Nanobody variants against a putative endonuclease from Myxococcota

The surface covered by the binder, a nanobody, comprised strands, helices and loops of a putative endonuclease from Myxococcota, where small nonpolar residues lay among charged ones, particularly arginines. All structures and binding outcomes were computed from modelled interfaces, and none was measured.

Target sequence: MPERRYTVYLLRCADGSLYAGITDDLARRLATHNAGKGAKYTRARLPVEVAWKRGQQLPRHARQLEYALKALRRADKERLVAGDLALWRRLRRLAVTPL

Starting binder: EVQLVESGGGLVQAGGSLRLSCAASGFTVSYWRMGWYRQAPGKQRVVVASIKLTGSTYYSNSVKGRFTISRDNAKNTVYLQMNSLKPEDTAVYYCAKLIVVGGDDSNEYLHYWGQGTQVTVSS

Here is the predicted structure of the unmutated complex.
């Protein structure tokens, strides 16, 4: 049986900031955020829109990636949004390392 | 709703100039990678130029030195200044908003396209 796959994402908030999350249904999750029913951070900064995403993540990798994304400085989140592949590859390698 | 409206296309003599405009609504252009693409009849749509949210630019080899991509954040508009136009520049030009997606080893882009504007360069 295939494991459920997740998308890790960054949202651009109305104040220009970036919010990190994971979900198995990005369209529904985005709608939840914009309805004011999401995280406290995004509720204060609506509307939000997807700025960057990487789908097809296994659940454990997605959780590790979310943790790593939330720990990044704002400047590094902006590098990901701008398409910095080397940074993404570094994060991905760290997240997929066996426990 | 995301909208991109291109304008400024037309018929121009070889060696001439045009400035294309892409007016955006529903999002802030400076937060996104924006691009100009073109499609000649019977050909694939190909990248001409792009501008990153940081301001860094990219140009295809065929237009480097002749075309300049820029943006005006106050007007929420992206431009393509096209100089020294050649007949091979004849195409429909499309503005695009790009979101980085893709797999573990590469960038892919999800494109939100405008309607396009025709540029015809006569010899």

Numbering runs sequentially along each chain rather than following an antibody scheme. Every change was in the binder's recognition loops (CDR1, CDR2 and CDR3), and each mutant was compared with the parent sequence, meaning the best design up to that point.

1. K52Y in CDR2 was combined with V101L, D104L and S106D in CDR3. K52 had grazed target A82, V101 had rested on target K53, and the S106 backbone had hydrogen-bonded to target R54. D104 had made a backbone hydrogen bond to target W88 and a salt bridge to target R92. In a word, predicted binding was worse, and the parent sequence was kept. The mutant could not be placed reliably. Losing the salt bridge may have contributed, but no change was isolated.

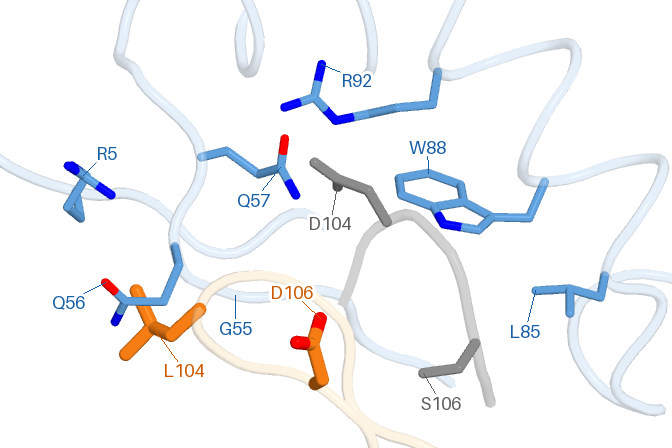
D104L and S106D, overlaid on the parent pose near target W88 and R92, with old side chains gray, new ones orange and target residues blue. The close-ups each come from a single predicted structure, whose polar contacts are dashed; some don't hold up in repeat predictions, and the text doesn't count them.

2. R33P replaced a CDR1 arginine that brushed target A82, and S106N altered a residue whose backbone bonded to target R54. This mutant was predicted to be a stronger binder and became the parent sequence. P33 lightly touched target V81 and A82, the R54 bond persisted, and binder N107 shifted its packing from target G83 to L85. Removing a positive charge near an arginine-rich surface may have helped, although either change could have been responsible.

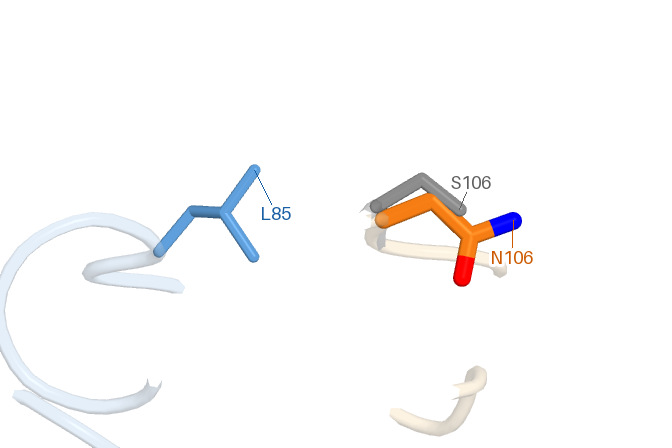
S106N beside target L85.

3. L53D put a carboxylate in place of the CDR2 leucine lying against target V81 and A82. So changed, the binder was expected to bind far less strongly, and the mutant was dropped. No dependable pose emerged. In this sequence context, aspartate may have found too little polar compensation for the lost nonpolar contact.

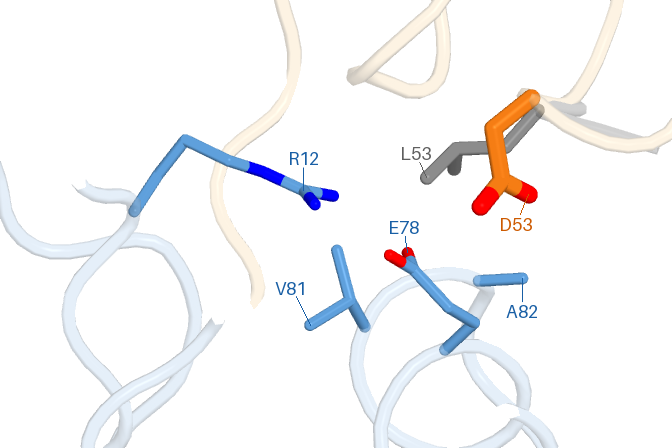
L53D, overlaid on the parent pose near target R12, E78, V81 and A82.

4. I99F enlarged a CDR3 side chain that sat against target A51. For this mutant, predicted binding deteriorated sharply, so isoleucine stayed. Its placement was uncertain, but a rigid aromatic ring was plausibly too bulky to fit against the target strand.

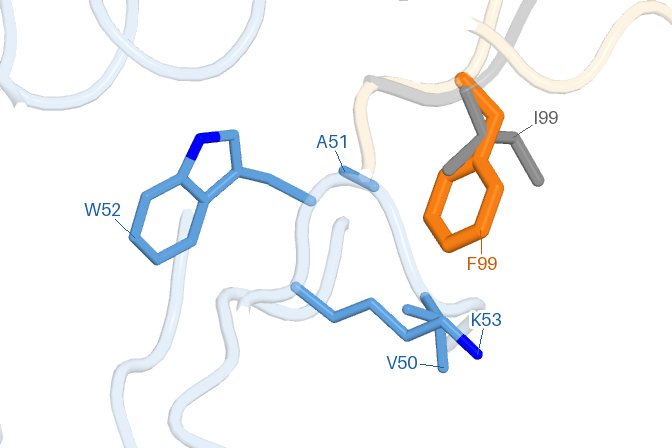
I99F beside target V50, A51, W52 and K53.

5. K52Y, D104N, N106G and H111Y were made together. K52 had leaned on target A82, D104 had engaged target Q57, W88 and R92, and the N106 backbone had bonded to target R54; H111 in CDR3 had no persistent partner. Modelled binding was worse than that of the parent sequence, which was retained. Y52 and G106 preserved their predecessors' contacts, while N104 replaced the R92 salt bridge with a hydrogen bond. Binder D105 also lost its salt bridge and backbone bond to target R89. Weaker charge pairing may have outweighed contacts gained elsewhere.

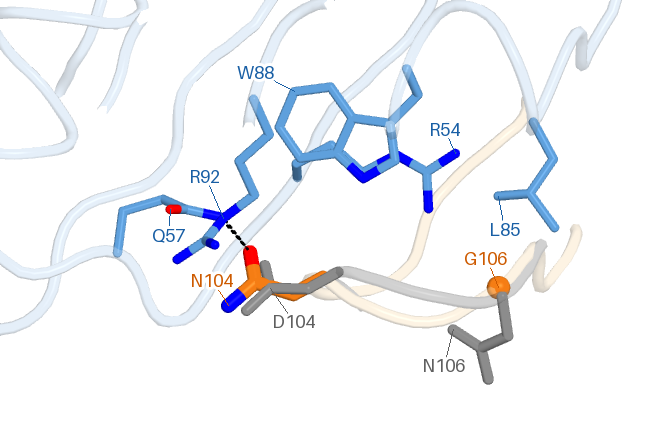
D104N and N106G with target R54, Q57, W88 and R92.

6. N107F replaced a CDR3 asparagine that hydrogen-bonded to target R54 and the G83 backbone and lay against target L85. Where this change was made, computed affinity fell steeply, and it was not kept. No pose was convincing, but phenylalanine probably suffered from its bulk and its lack of hydrogen-bonding groups.

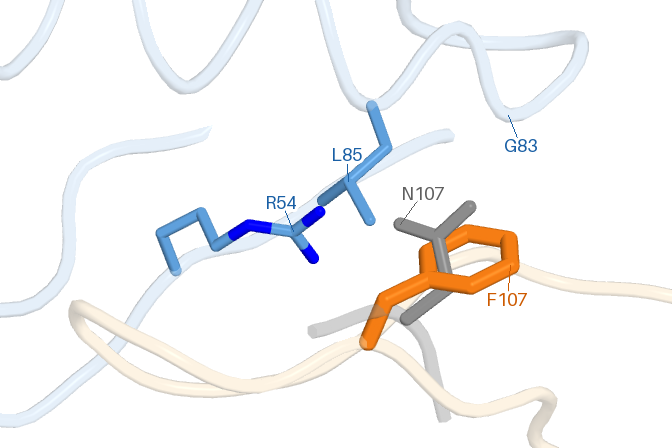
N107F with target R54, G83 and L85.

7. F27R and W32Y in CDR1 accompanied L53M. F27 had skimmed target E49, W32 had covered target R12, E49, V50 and A51, and L53 had contacted target V81 and A82. In short, the prediction was far worse, and the parent sequence stood. The complex was not modelled reliably. Shrinking the broad tryptophan ring was one possible cause, inseparable from the other changes.

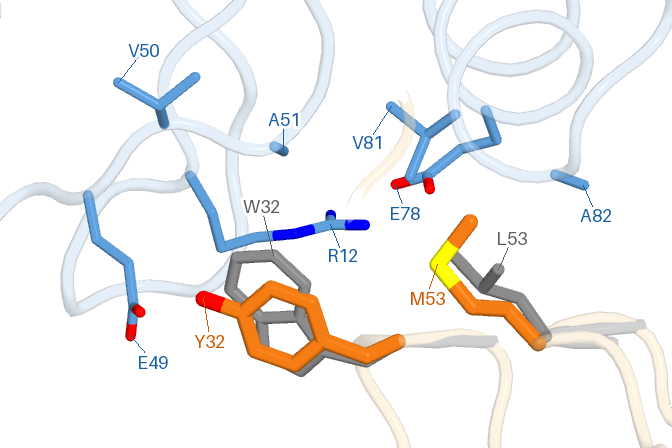
W32Y and L53M, overlaid on the parent pose near target R12, E49, V50, A51, V81 and A82.

8. Y31L in CDR1 was joined by L53T, I99V and N106G. On the target, Y31 had contacted R12 and G16, L53 had met V81 and A82, I99 had touched A51, and N106 had bonded to R54. The mutant was a stronger predicted binder than the parent sequence and replaced it. L31 kept only R12, T53 made glancing contacts, and V99 and G106 held the same partners. Binder G102 gained backbone hydrogen bonds with target K53 and G55, suggesting that smaller CDR3 side chains let the loop settle along the strand, although no single change could be credited.

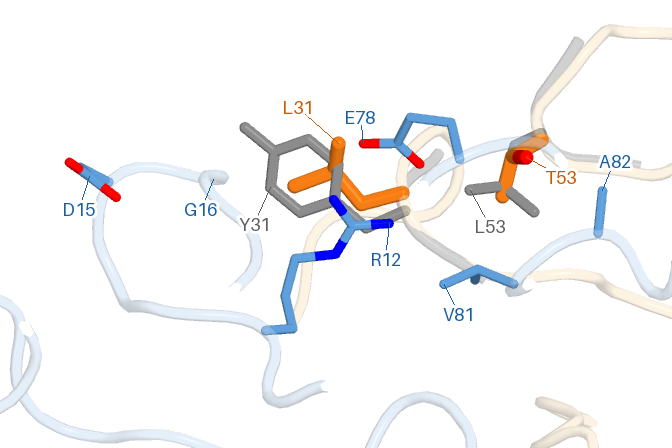
Y31L and L53T with target R12, G16, E78, V81 and A82.

9. G106T added a branched side chain where glycine had bonded through its backbone to target R54. With this change, the binder was expected to bind more strongly, and it was carried forward. The R54 bond remained and binder N107 regained packing against target G83, while binder G102 lost its backbone bonds with target K53 and G55. These contacts did not clearly explain the gain.

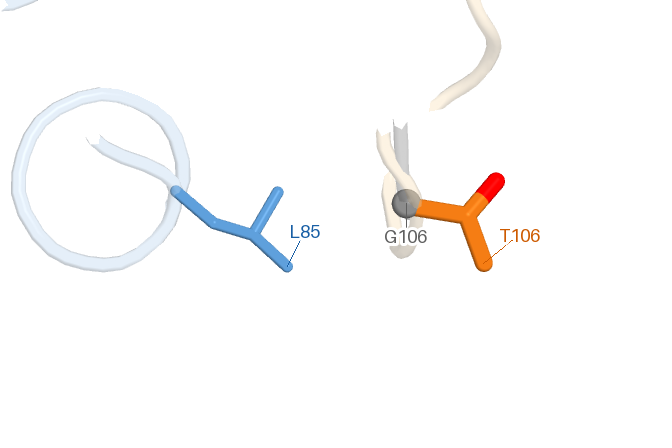
G106T beside target L85.

10. T53I was combined with V100I, V101P and G102N. T53 had grazed target E78 and A82. In CDR3, V100 had rested on target W52 and paired with the backbone of target K53, V101 had contacted K53, and G102 had skimmed target K53 to G55. For this mutant, modelled binding deteriorated greatly, and it was set aside. No reliable pose was found. Introducing proline and removing glycine both restrict a backbone, which may have disrupted the strand pairing.

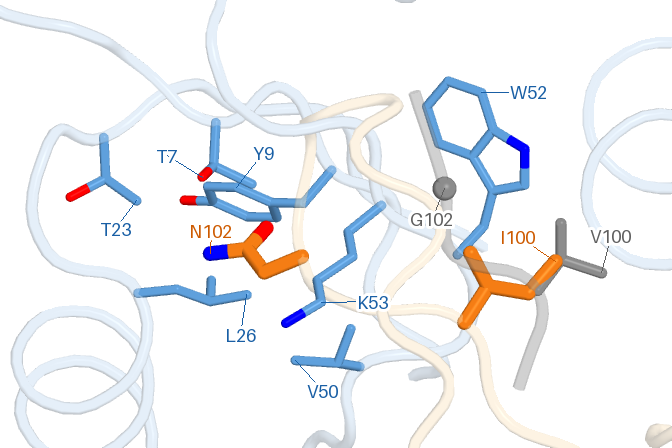
V100I and G102N, overlaid on the parent pose near target V50, W52 and K53.

11. D104L and N107D moved a negative charge along CDR3. D104 had engaged target Q57, W88 and R92, and N107 had hydrogen-bonded to target R54 and G83. Predicted binding was far worse than that of the parent sequence, so neither change was kept. L104 still touched W88 and R92 but lacked the salt bridge and the Q57 bond. D107 formed a salt bridge with R54 but lost G83, and binder G103 lost its bond to R54. The new ion pair apparently could not repay these losses.

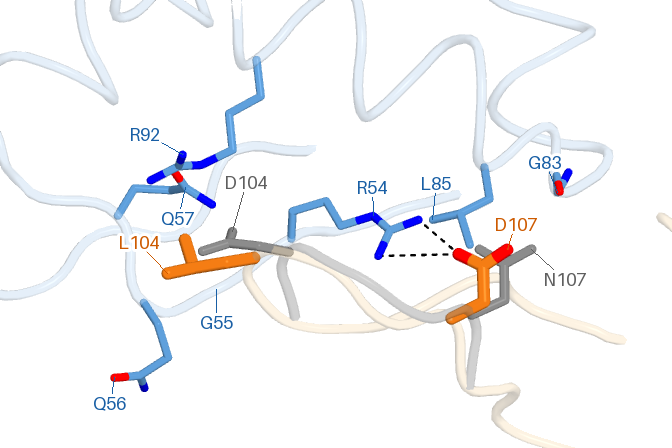
D104L and N107D with target R54, Q57, G83, L85 and R92.

12. L31Q replaced a leucine that lay against target R12 and bonded to it through the backbone. Where glutamine was introduced, computed affinity slipped, and leucine was retained. Both contacts survived, so they did not explain the result; a polar amide may simply have suited the arginine's aliphatic stem less well.

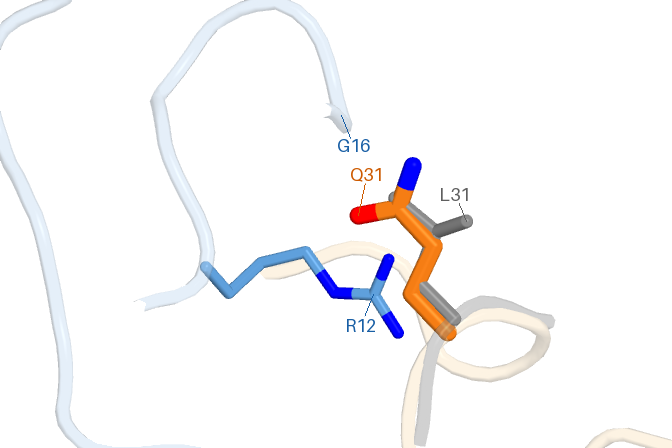
L31Q with target R12 and G16.

13. P33D, T53I, V101Y and G103D spanned all three loops. On the target, P33 had rested against V81, T53 had brushed E78 and A82, V101 had touched K53, and the G103 backbone had bonded to R54 and W88. Put briefly, predicted binding was far worse, and the mutant was discarded. Its pose was unresolved. A charge beside nonpolar V81 or the loss of a flexible glycine could each have contributed.

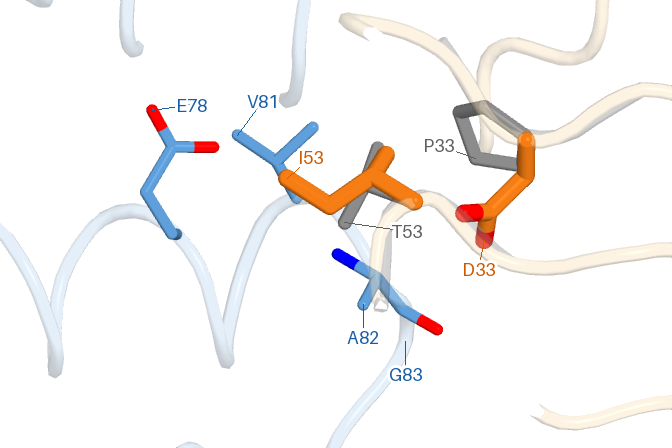
T53I and P33D, overlaid on the parent pose near target E78, V81, A82 and G83.

14. L31Y, T53D and T106S were made together. L31 had contacted target R12, T53 had lightly touched target E78 and A82, and the T106 backbone had bonded to target R54. This mutant was modelled as a stronger binder and became the parent sequence. Y31 added contact with target G16, and S106 kept the R54 bond. Despite the nearby like charge of E78, D53 formed a salt bridge with R12, lay against target V81 and A82, and hydrogen-bonded to the A82 backbone. Binder T54 also met E78, and binder G102 paired with target K53. Aspartate had fared badly in mutant 3, but there it replaced leucine in a different background. Here it may have been better positioned, or the accompanying changes may have offset its cost.

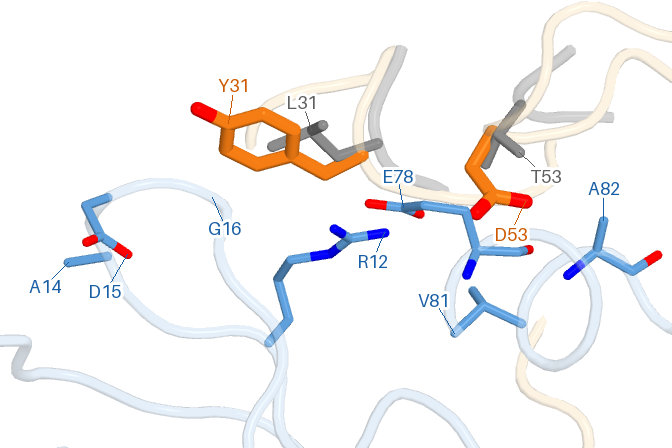
L31Y and T53D with target R12, G16, E78, V81 and A82.

15. Y31E replaced the ring lying against target R12 and G16 with an acidic side chain. Changed in this way, the binder was predicted to bind far less strongly, and tyrosine stayed. No trustworthy pose was obtained. As glutamine had suggested, this position seemed to need nonpolar packing, even beside an arginine.

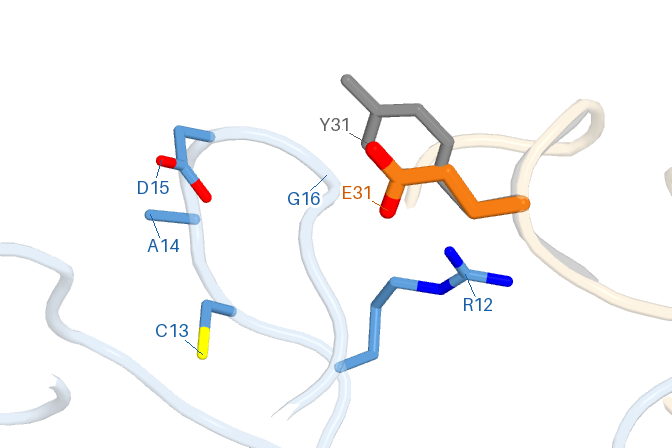
Y31E, overlaid on the parent pose near target R12, D15 and G16.

16. Y31T, D104F and N107R were combined. Y31 had covered target R12 and G16, D104 had engaged target W88 and R92, and N107 had bonded to target R54 and G83. For this mutant, computed binding deteriorated markedly, and the parent sequence was retained. Its contacts could not be assigned, but reduced packing, a lost salt bridge and a positive charge near R54 were all plausible costs.

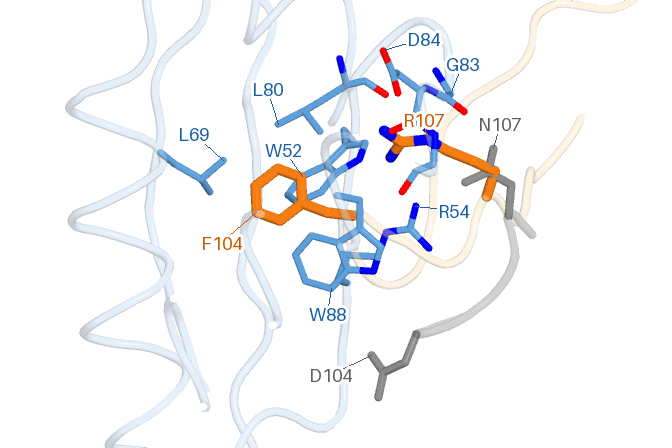
D104F and N107R, overlaid on the parent pose near target R54, G83, L85 and W88.

The best design overall was mutant 14, which differed from the start by R33P, L53D and I99V. It was predicted to bind far better than the start, and its interface was modelled with confidence.

Final binder: EVQLVESGGGLVQAGGSLRLSCAASGFTVSYWPMGWYRQAPGKQRVVVASIKDTGSTYYSNSVKGRFTISRDNAKNTVYLQMNSLKPEDTAVYYCAKLVVVGGDDSNEYLHYWGQGTQVTVSS

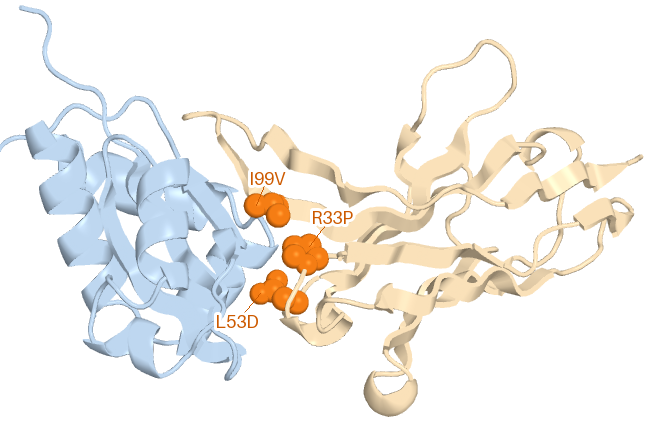
The final complex, with the target pale blue, the binder pale orange and side chains differing from the start as orange spheres.

The predictions favored a CDR3 that ran along target V50 to R54, with compact nonpolar residues at binder positions 99 to 101 and glycines at 102 and 103, much of the attachment coming from backbone hydrogen bonds. They also favored binder D104 opposite target R92, and binder N107, whose amide reached target R54 and G83. Binder position 106 bonded through its backbone and accepted glycine or small neutral polar residues.

Elsewhere, the preferred binder placed tyrosine or leucine at 31 against target R12, W32 across target E49 to A51, P33 on target V81, and K97 opposite target E49. Position 53 depended on context, with aspartate appearing in a favored design only where it paired with target R12. The predictions argued against polar side chains at 31, aromatic bulk at 99 or 107 and, on the weaker evidence of combined changes, removing the charge at 104 or restricting the backbone at 101 to 103.